# Reading a minibinder's interface with Ribonuclease HII

A tyrosine stands at one end of a largely helical patch on Ribonuclease HII from Thermoprotei, an enzyme that cuts RNA paired with DNA. This patch is the target of a 66-residue minibinder. All the structures and binding effects described here come from computer prediction, and none from laboratory measurement.

Target sequence: MIGRKHLSLILGIDEAGKGPVIGNMFVAGVVIDKADIVKLKHLGVRDSKLLSQYMREAYYSVIKKVAKKIYVKEVGVEEIDRRNINKILADKYVEIVKEALRDFENIEEIVIDLPSMSPEKLKSRIRLLNFCGKIVTEHFADKKYVVVSAASIVAKVYREKHIEALRRIYGDFGSGYPSDEKTISWIKEFYLKNGFLPNIVRKSWKTIKNIAPKEYVKKK

Starting binder: EEEEEEFEREILELKKDFLLVLAKQIIRLRRKIRRSRKNRRRRRRDKKKFRRALRIFKIFYKRFFN

This is the structural model for those sequences.
């Protein structure tokens, strides 16, 4: 069975930046030939949560060379404050699947890291795109499936670049997570000084209800 | 040409590319430290990052080429 020319592709999808109170959210998809997954395993691709920023950037370089295509969707703070975040994620997941199915005829498997959302609804939306292959929607898929680990790394690298760009404009606001005291202090100080919050802050987060109730936005 | 030899060559190139990215990060951190004249807290933090990046490089170099 030498020289098999039929490619068997797998699509992995994950997000970064769902929880932070500062900045955009990113959704990534990675299409890889199943025969090439072993290359990522040889390099030691792992759960991206445990990887340092430096390791993620190095793995991103490898993923770019191995993957057939990488998809990235960016979701701005304004949209995050306006809509249910799980519905936004589901839409972006379906958008990436739709684009990947348009670009490649031989995707046999789609693996998606499943946040808090209905797997049945997401699967049915993907079936409506005339995809007949295997769909895997699992919690913690980035720890189990190398292709999802790759997507997780891509999403996190894009978020890290975005956050660094924001820090150049606004200074060191920490990690952007509500659990980060540096982030909370920065938001408080900005609000006290200016009387408003910058458009990089997710005003629909309950953190903002406590800090700057006049700026807090209720989702409807 | 043997597919296994081509696979091993490709793996070697990916390992080299990985380590090159880590090396570039180490060089950037060194330049950052040199530019951090007055901010002792920032300079100490960047030196800690530099030492960590060096440790990571050595670990992966050993893993890849040992």
């Amino acid at each position: 069975m030498i020289g098999r020319k039929h490619l068997s592709l797998i699509l992995g999808i994950d997000e970064a930046g769902k929880g932070p109170v500062i900045g955009n959210m990113f959704v990534a998809g990675v299409v890889i030939d199943k025969a090439d997954i072993v290359k990522l395993k040889h390099l030691g691709v792992r759960d991206s949560k445990l990887l340092s920023q430096y390791m993620r950037e190095a793995y991103y370089s490898v993923i770019k060379k191995v993957a057939k295509k990488i998809y990235v969707k960016e979701v701005g703070v304004e949209e995050i404050d306006r809509r249910n975040i799980n519905k936004i994620l589901a839409d972006k997941y379906v958008e990436i699947v739709k684009e990947a199915l348009r670009d490649f005829e031989n995707i046999e498997e789609i693996v998606i890291d499943l946040p808090s959302m209905s797997p049945e609804k997401l699967k049915s939306r993907i079936r409506l795109l005339n995809f007949c292959g295997k769909i895997v929607t699992e919690h913690f898929a980035d720890k189990k499936y190398v292709v999802v680990s790759a997507a997780s790394i891509v999403a996190k690298v894009y978020r890290e670049k975005h956050i660094e760009a924001l820090r150049r404009i606004y200074g060191d606001f920490g990690s952007g997570y509500p659990s980060d005291e540096k982030t909370i202090s920065w938001i408080k100080e900005f609000y006290l000084k200016n009387g408003f919050l910058p458009n990089i802050v997710r005003k629909s987060w309950k953190t903002i209800k406590n800090i700057a109730p006049k700026e807090y936005v209720k989702k409807k | 040409e043997e597919e296994e030899e081509e696979f091993e060559r490709e793996i070697l190139e990916l390992k080299k590319d990985f380590l090159l990215v880590l090396a570039k990060q180490i060089i950037r951190l060194r330049r950052k430290i040199r530019r951090s004249r007055k901010n002792r807290r920032r300079r100490r933090r960047d030196k800690k990052k530099f030492r960590r990046a060096l440790r990571i490089f050595k670990i992966f170099y050993k893993r890849f080429f040992n």

The binder's first helix runs from the target's Val38 and Lys39, past Ala58 and Val62, to that tyrosine, Tyr54. Its second helix touches the target's Met55 and Leu43. Each trial edits the binder and is compared with the baseline, the best design so far.

## The second helix and the flanking salt bridges

Where does F60V belong: stronger binder, weaker binder or no change?

Prediction: no change. The binder's Phe60, in the second helix, rests against target Met55, and valine keeps that contact. A smaller nonpolar group seems to suffice, but the baseline stays as it is.

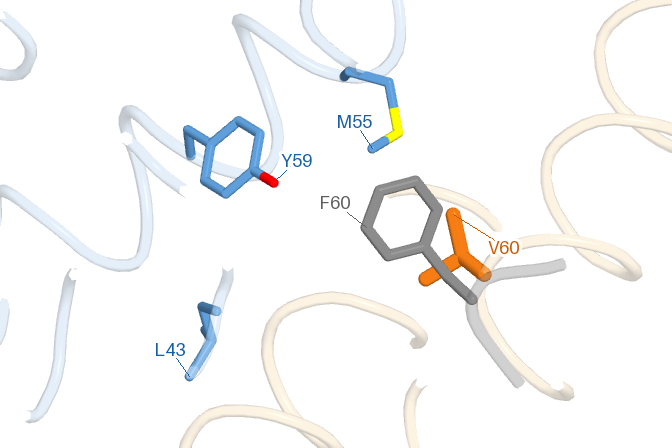
F60V beside Leu43, Met55 and Tyr59, with the old side chain in gray, the new one in orange and target residues in blue. The close-ups each come from a single predicted structure, whose polar contacts are dashed; the text follows the consensus of the predictions, so the two can differ.

Do E10F and F64M together reduce binding?

Prediction: yes, sharply. The binder's Glu10 forms a salt bridge with target Lys39, and its Phe64 leans on target Leu43. Phenylalanine cannot replace that charge pairing, but the variant has no reliable placement on the target, and either edit could be responsible.

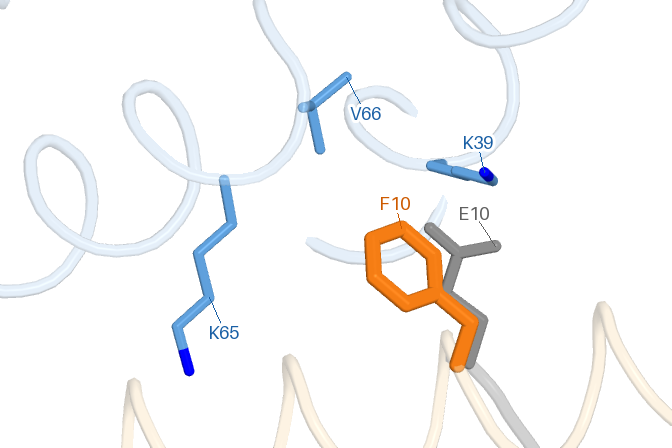
E10F with target Lys39, Lys65 and Val66.

Which way, if any, does binding move with F7V, D17N and F64M?

Prediction: steeply downward. The binder's Phe7 covers target Val38, Lys39 and His42, whereas valine only grazes Val38. Neutral Asn17 trades the salt bridge with target Lys65 for a hydrogen bond to Ser61. Met64 loses hold of target Leu43, and binder Gln25 loses its hydrogen bonds. These scattered losses cannot be pinned on one edit.

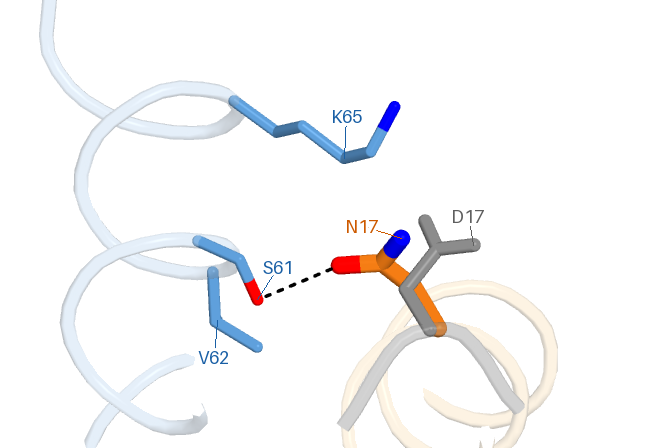
D17N with target Ser61, Val62 and Lys65.

## Along the first helix

Does F18Y make a stronger binder, a weaker one or neither?

Prediction: a much weaker one. The binder's Phe18 sits mid-helix against target Ala58, Tyr59 and Val62. Tyrosine touches the same residues, so the contacts do not explain the drop. Its added hydroxyl may be poorly accommodated in these mostly nonpolar surroundings.

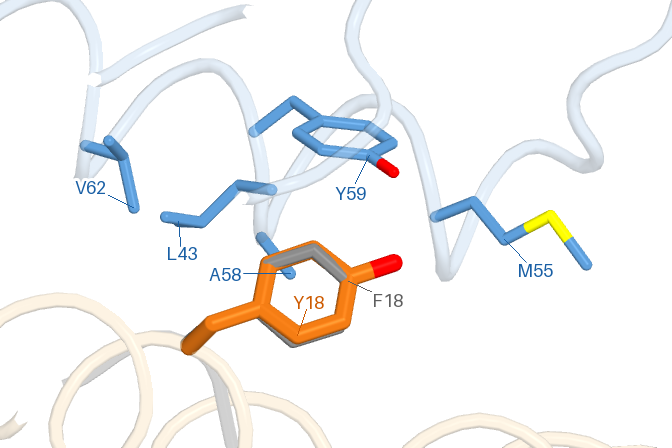
F18Y among target Leu43, Met55, Ala58, Tyr59 and Val62.

Does F18L reduce binding?

Prediction: yes. Leucine also reaches target Ala58, Tyr59 and Val62. It is nonpolar, but smaller and branched, and probably fills the space less well than a flat ring.

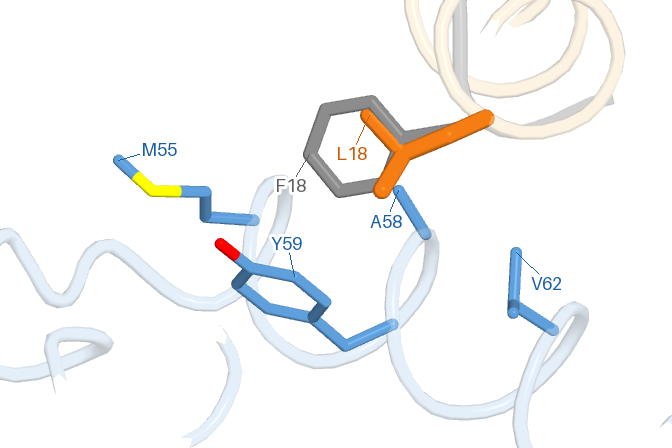
F18L with target Met55, Ala58, Tyr59 and Val62.

In which direction, if any, does D17E shift binding?

Prediction: upward. The binder's Asp17 forms a salt bridge with target Lys65. Glutamate gives that up but still lies against the lysine, while touching and hydrogen bonding to target Ser61. Binder Ala53 also meets target Tyr54. An extra methylene may let the acid settle more comfortably here. D17E joins the baseline.

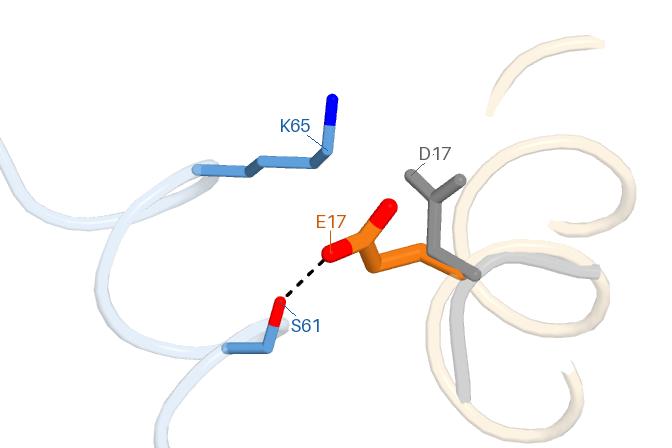
D17E with target Ser61 and Lys65.

How would you classify E5S: stronger, weaker or unchanged?

Prediction: unchanged. Near the start of the first helix, neither glutamate nor serine makes a lasting contact with the target, which probably explains the indifference. The edit is not kept.

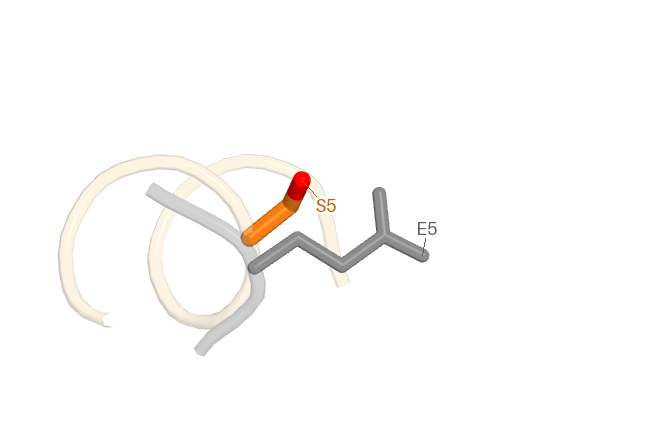
E5S, with no target residue near enough to be drawn.

## Around target Tyr54 and Leu43

Does combining V21A, R52Y and I56V reduce binding?

Prediction: no, binding holds. The binder's Ala21 touches target Ala58 as valine did. In the second helix, Arg52 only brushes target Ser52, while Tyr52 settles against both Ser52 and Tyr54. Val56 keeps target Met55 but lets go of Tyr54, and binder Gln25 loses its hydrogen bond to target Glu57. Gains and losses may cancel, and the baseline stands.

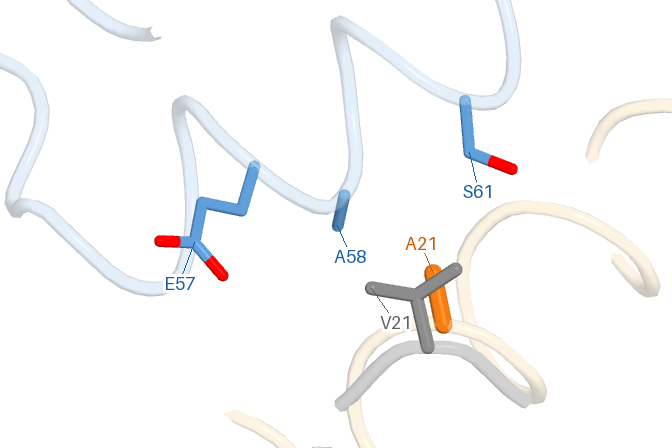
V21A with target Glu57, Ala58 and Ser61.

What direction, if any, does binding take with L14Q and E17L?

Prediction: far downward. The binder's Leu14 nestles among target Leu43, Val62, Val66, Lys39 and Lys65. Glutamine brings a polar amide to this greasy spot, while Leu17 cannot make Glu17's hydrogen bond to target Ser61. Both are plausible costs, but no dependable bound arrangement emerges to inspect.

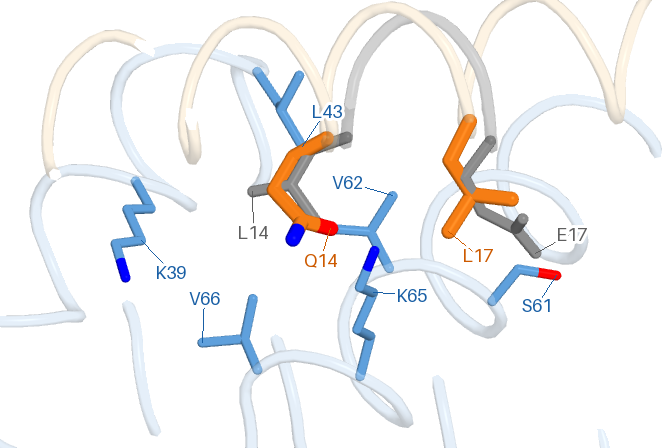
L14Q and E17L with target Lys39, Leu43, Ser61, Val62, Lys65 and Val66.

Is the variant with F7V, L14M and K15V stronger, weaker or unchanged?

Prediction: much weaker. The binder's Val7 loses the contacts phenylalanine had around target Val38. Met14 keeps most of leucine's neighbors except target Lys65, and Val15 scarcely reaches target Leu43, where Lys15 rested. Binder Phe18 also slips off target Val62. New contacts, including a salt bridge from binder Arg42 to target Asp172, apparently do not compensate.

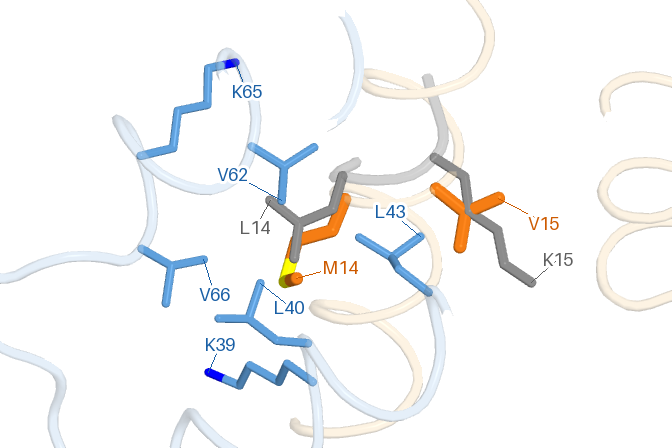
L14M and K15V with target Lys39, Leu40, Leu43, Val62, Lys65 and Val66.

Do D46Y, R52F and I56L reduce binding?

Prediction: no, they increase it. Binder position 46 makes no steady contact before or after. Phe52 lies against target Ser52 and Tyr54, where arginine hardly touched, and Leu56 keeps isoleucine's contacts with target Tyr54 and Met55. Adding a ring while preserving the neighboring packing may be what helps, though no edit is isolated. All three enter the baseline.

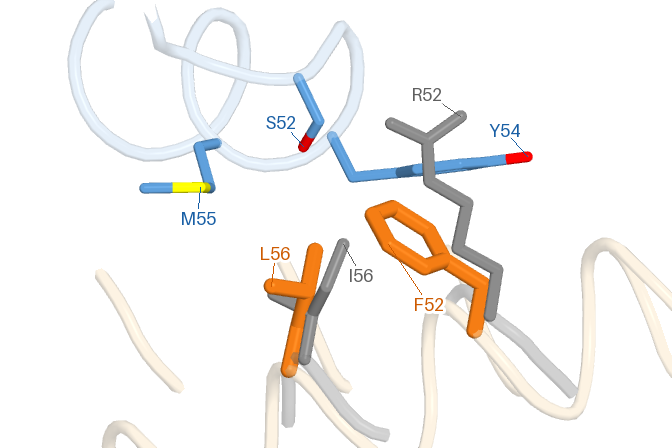
I56L and R52F with target Ser52, Tyr54 and Met55.

Which way, if any, do F7Q, Q25W and K49F take binding?

Prediction: sharply downward. The binder's Gln7 only skims target Ala35 and Val38, losing phenylalanine's packing on Val38 and Lys39. Trp25 touches target Tyr54 and Glu57 but lacks glutamine's hydrogen bonds to the Tyr54 backbone and to Glu57. Phe49, like the lysine before it, hardly meets Tyr54. The first two edits are the likelier culprits.

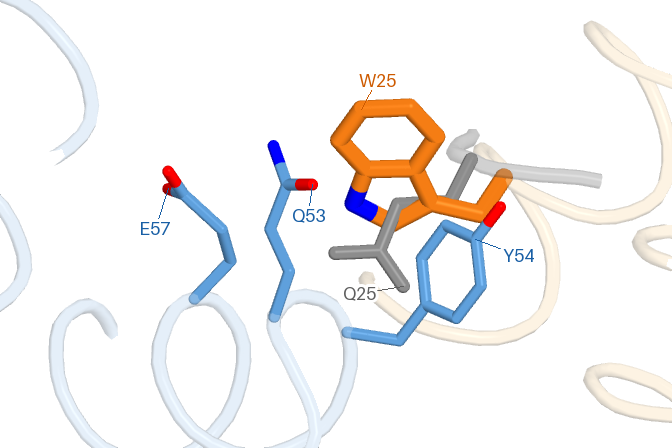
Q25W with target Gln53, Tyr54 and Glu57.

## The patch at target Ala58, Tyr59 and Val62

On the current baseline, is F18Y stronger, weaker or unchanged?

Prediction: weaker. Once again, tyrosine keeps phenylalanine's contacts with target Ala58, Tyr59 and Val62. A drop in two backgrounds supports the inference that the hydroxyl is unwelcome.

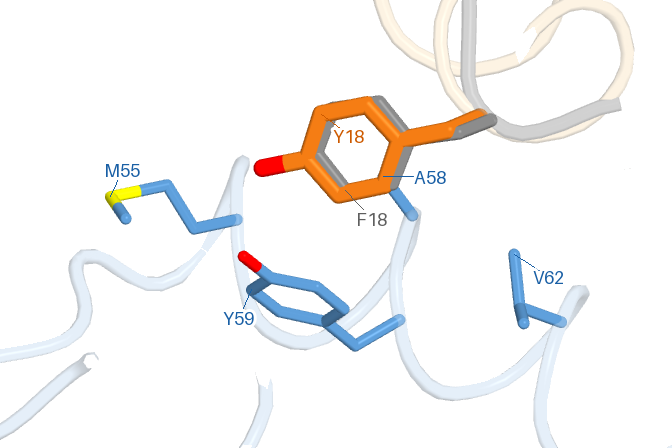
F18Y with target Met55, Ala58, Tyr59 and Val62.

Do E17Q, F18Y and K49R together reduce binding?

Prediction: yes, greatly. The binder loses its acid beside target Ser61 and Lys65, gains the hydroxyl at position 18, and keeps a positive charge at position 49, on the fringe of target Tyr54. The complex is too uncertain for its contacts to be read. F18Y is unfavorable alone, but the others may contribute.

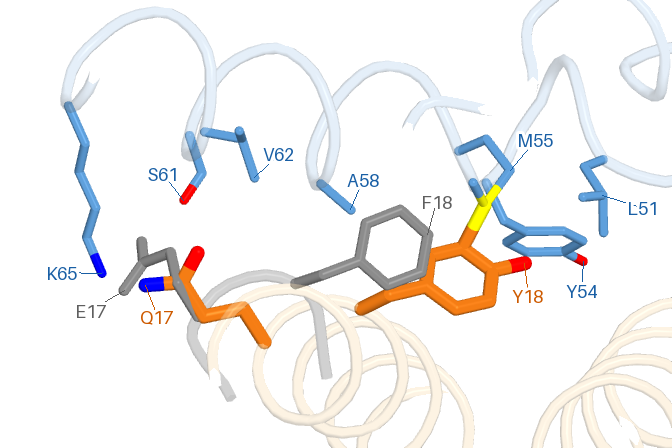
F18Y and E17Q with target Met55, Ala58, Ser61, Val62 and Lys65 among their neighbors.

For F18M, does binding go up, go down or stay level?

Prediction: it goes far down. Methionine keeps target Ala58, Tyr59 and Val62 and even adds Leu43, but binder Ile11 loses Leu43 and binder Leu14 loses target Lys39. A flexible chain may seat the helix less well than a rigid ring.

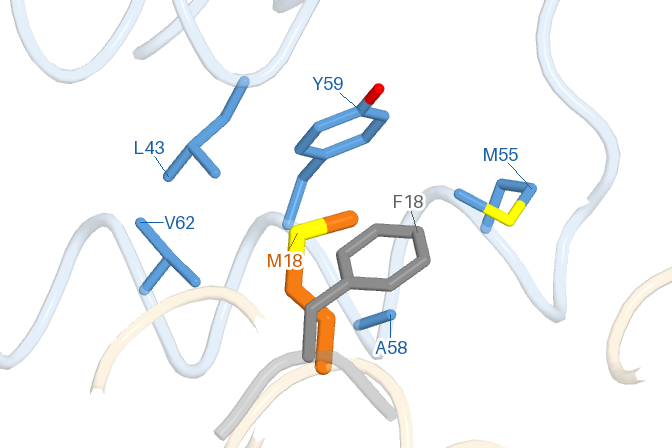
F18M among target Leu43, Met55, Ala58, Tyr59 and Val62.

## The second helix and the rim of the site

Where do A53V and F64W together belong: stronger, weaker or unchanged?

Prediction: stronger. The binder's Ala53 has no steady contact in this baseline, while valine reaches target Tyr54. Phe64 now only brushes target Leu43, and the larger tryptophan rests against it. Binder Leu22, Leu29 and Leu56 lose touch with Tyr54, yet the added nonpolar bulk seems to outweigh that. Both edits are carried forward, with the credit unresolved.

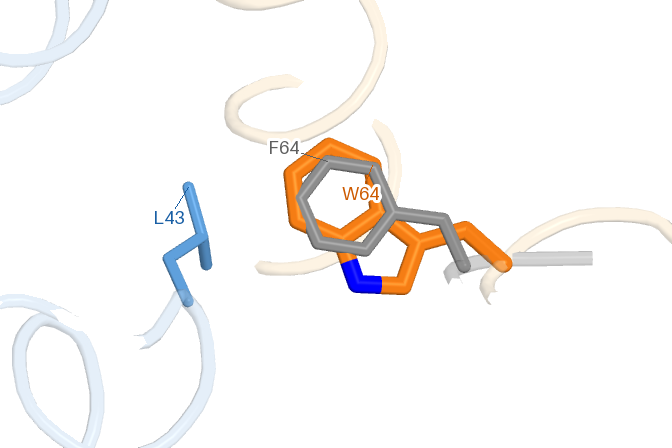
F64W beside target Leu43.

Do L56R and W64F reduce binding?

Prediction: yes. The binder's Arg56 still touches target Met55, and Phe64 still touches target Leu43, but binder Phe52 loses target Tyr54 and binder Ile11 loses Leu43. A charge beside methionine, a smaller ring or both could be the cause.

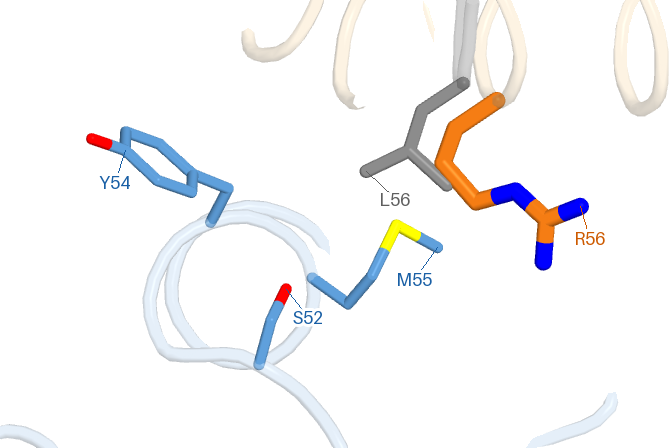
L56R with target Ser52, Tyr54 and Met55.

In which direction, if any, do E10K, K15Y and R28Q move binding?

Prediction: downward. The binder's Lys10 replaces the salt bridge to target Lys39 with a meeting of like charges, and Gln28 loses arginine's salt bridge to target Glu57. Tyr15 keeps target Leu43 and adds packing and a hydrogen bond with His42, but this apparently cannot offset the lost charge pairs.

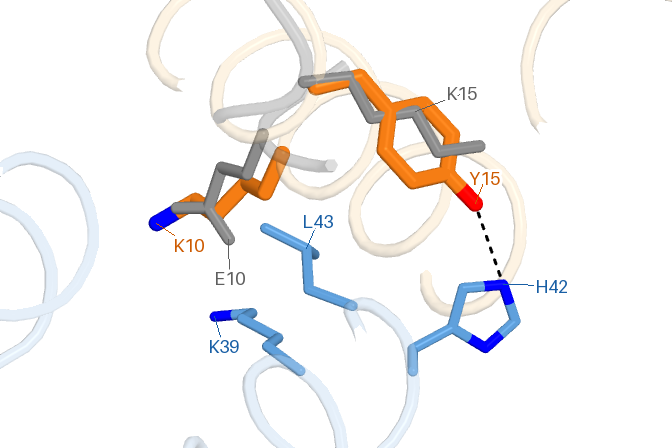
K15Y and E10K with target Lys39, His42 and Leu43.

## The whole interface

The best design carries D17E, D46Y, R52F, A53V, I56L and F64W. It is predicted to bind far better than the starting design, with a confidently modelled interface.

Final binder: EEEEEEFEREILELKKEFLLVLAKQIIRLRRKIRRSRKNRRRRRRYKKKFRFVLRLFKIFYKRWFN

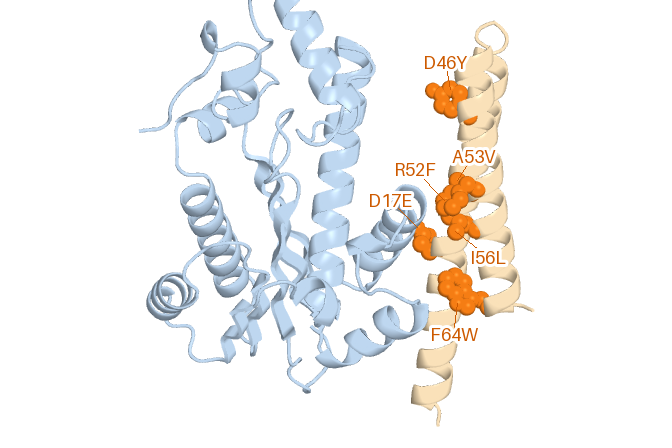
The final complex, with the target in pale blue, the binder in pale orange and side chains that differ from the start as orange spheres.

What does this target want from a binder? The predictions favor a nonpolar stripe along the first helix: Phe7 on target Val38 and Lys39, Ile11 and Leu14 around target Leu43, and Phe18 on target Ala58, Tyr59 and Val62. The evidence is clearest at position 18, where tyrosine, leucine and methionine each lower predicted binding alone.

Beside that stripe, they favor matched polar partners: binder Glu10 for target Lys39, Glu17 for Ser61 and Lys65, Gln25 for the Tyr54 backbone and Glu57, and Arg28 for Glu57. On the second helix, they favor nonpolar cover, with Phe52 and Val53 on target Tyr54, Leu56 on Met55 and Trp64 on Leu43. Binder positions 5 and 60 tolerate the smaller residues tried.

The predictions argue against replacing Phe18 and, less firmly because the edits came in groups, against shrinking Phe7, making position 14 polar, charging position 56 or removing the salt bridges to target Lys39 and Glu57.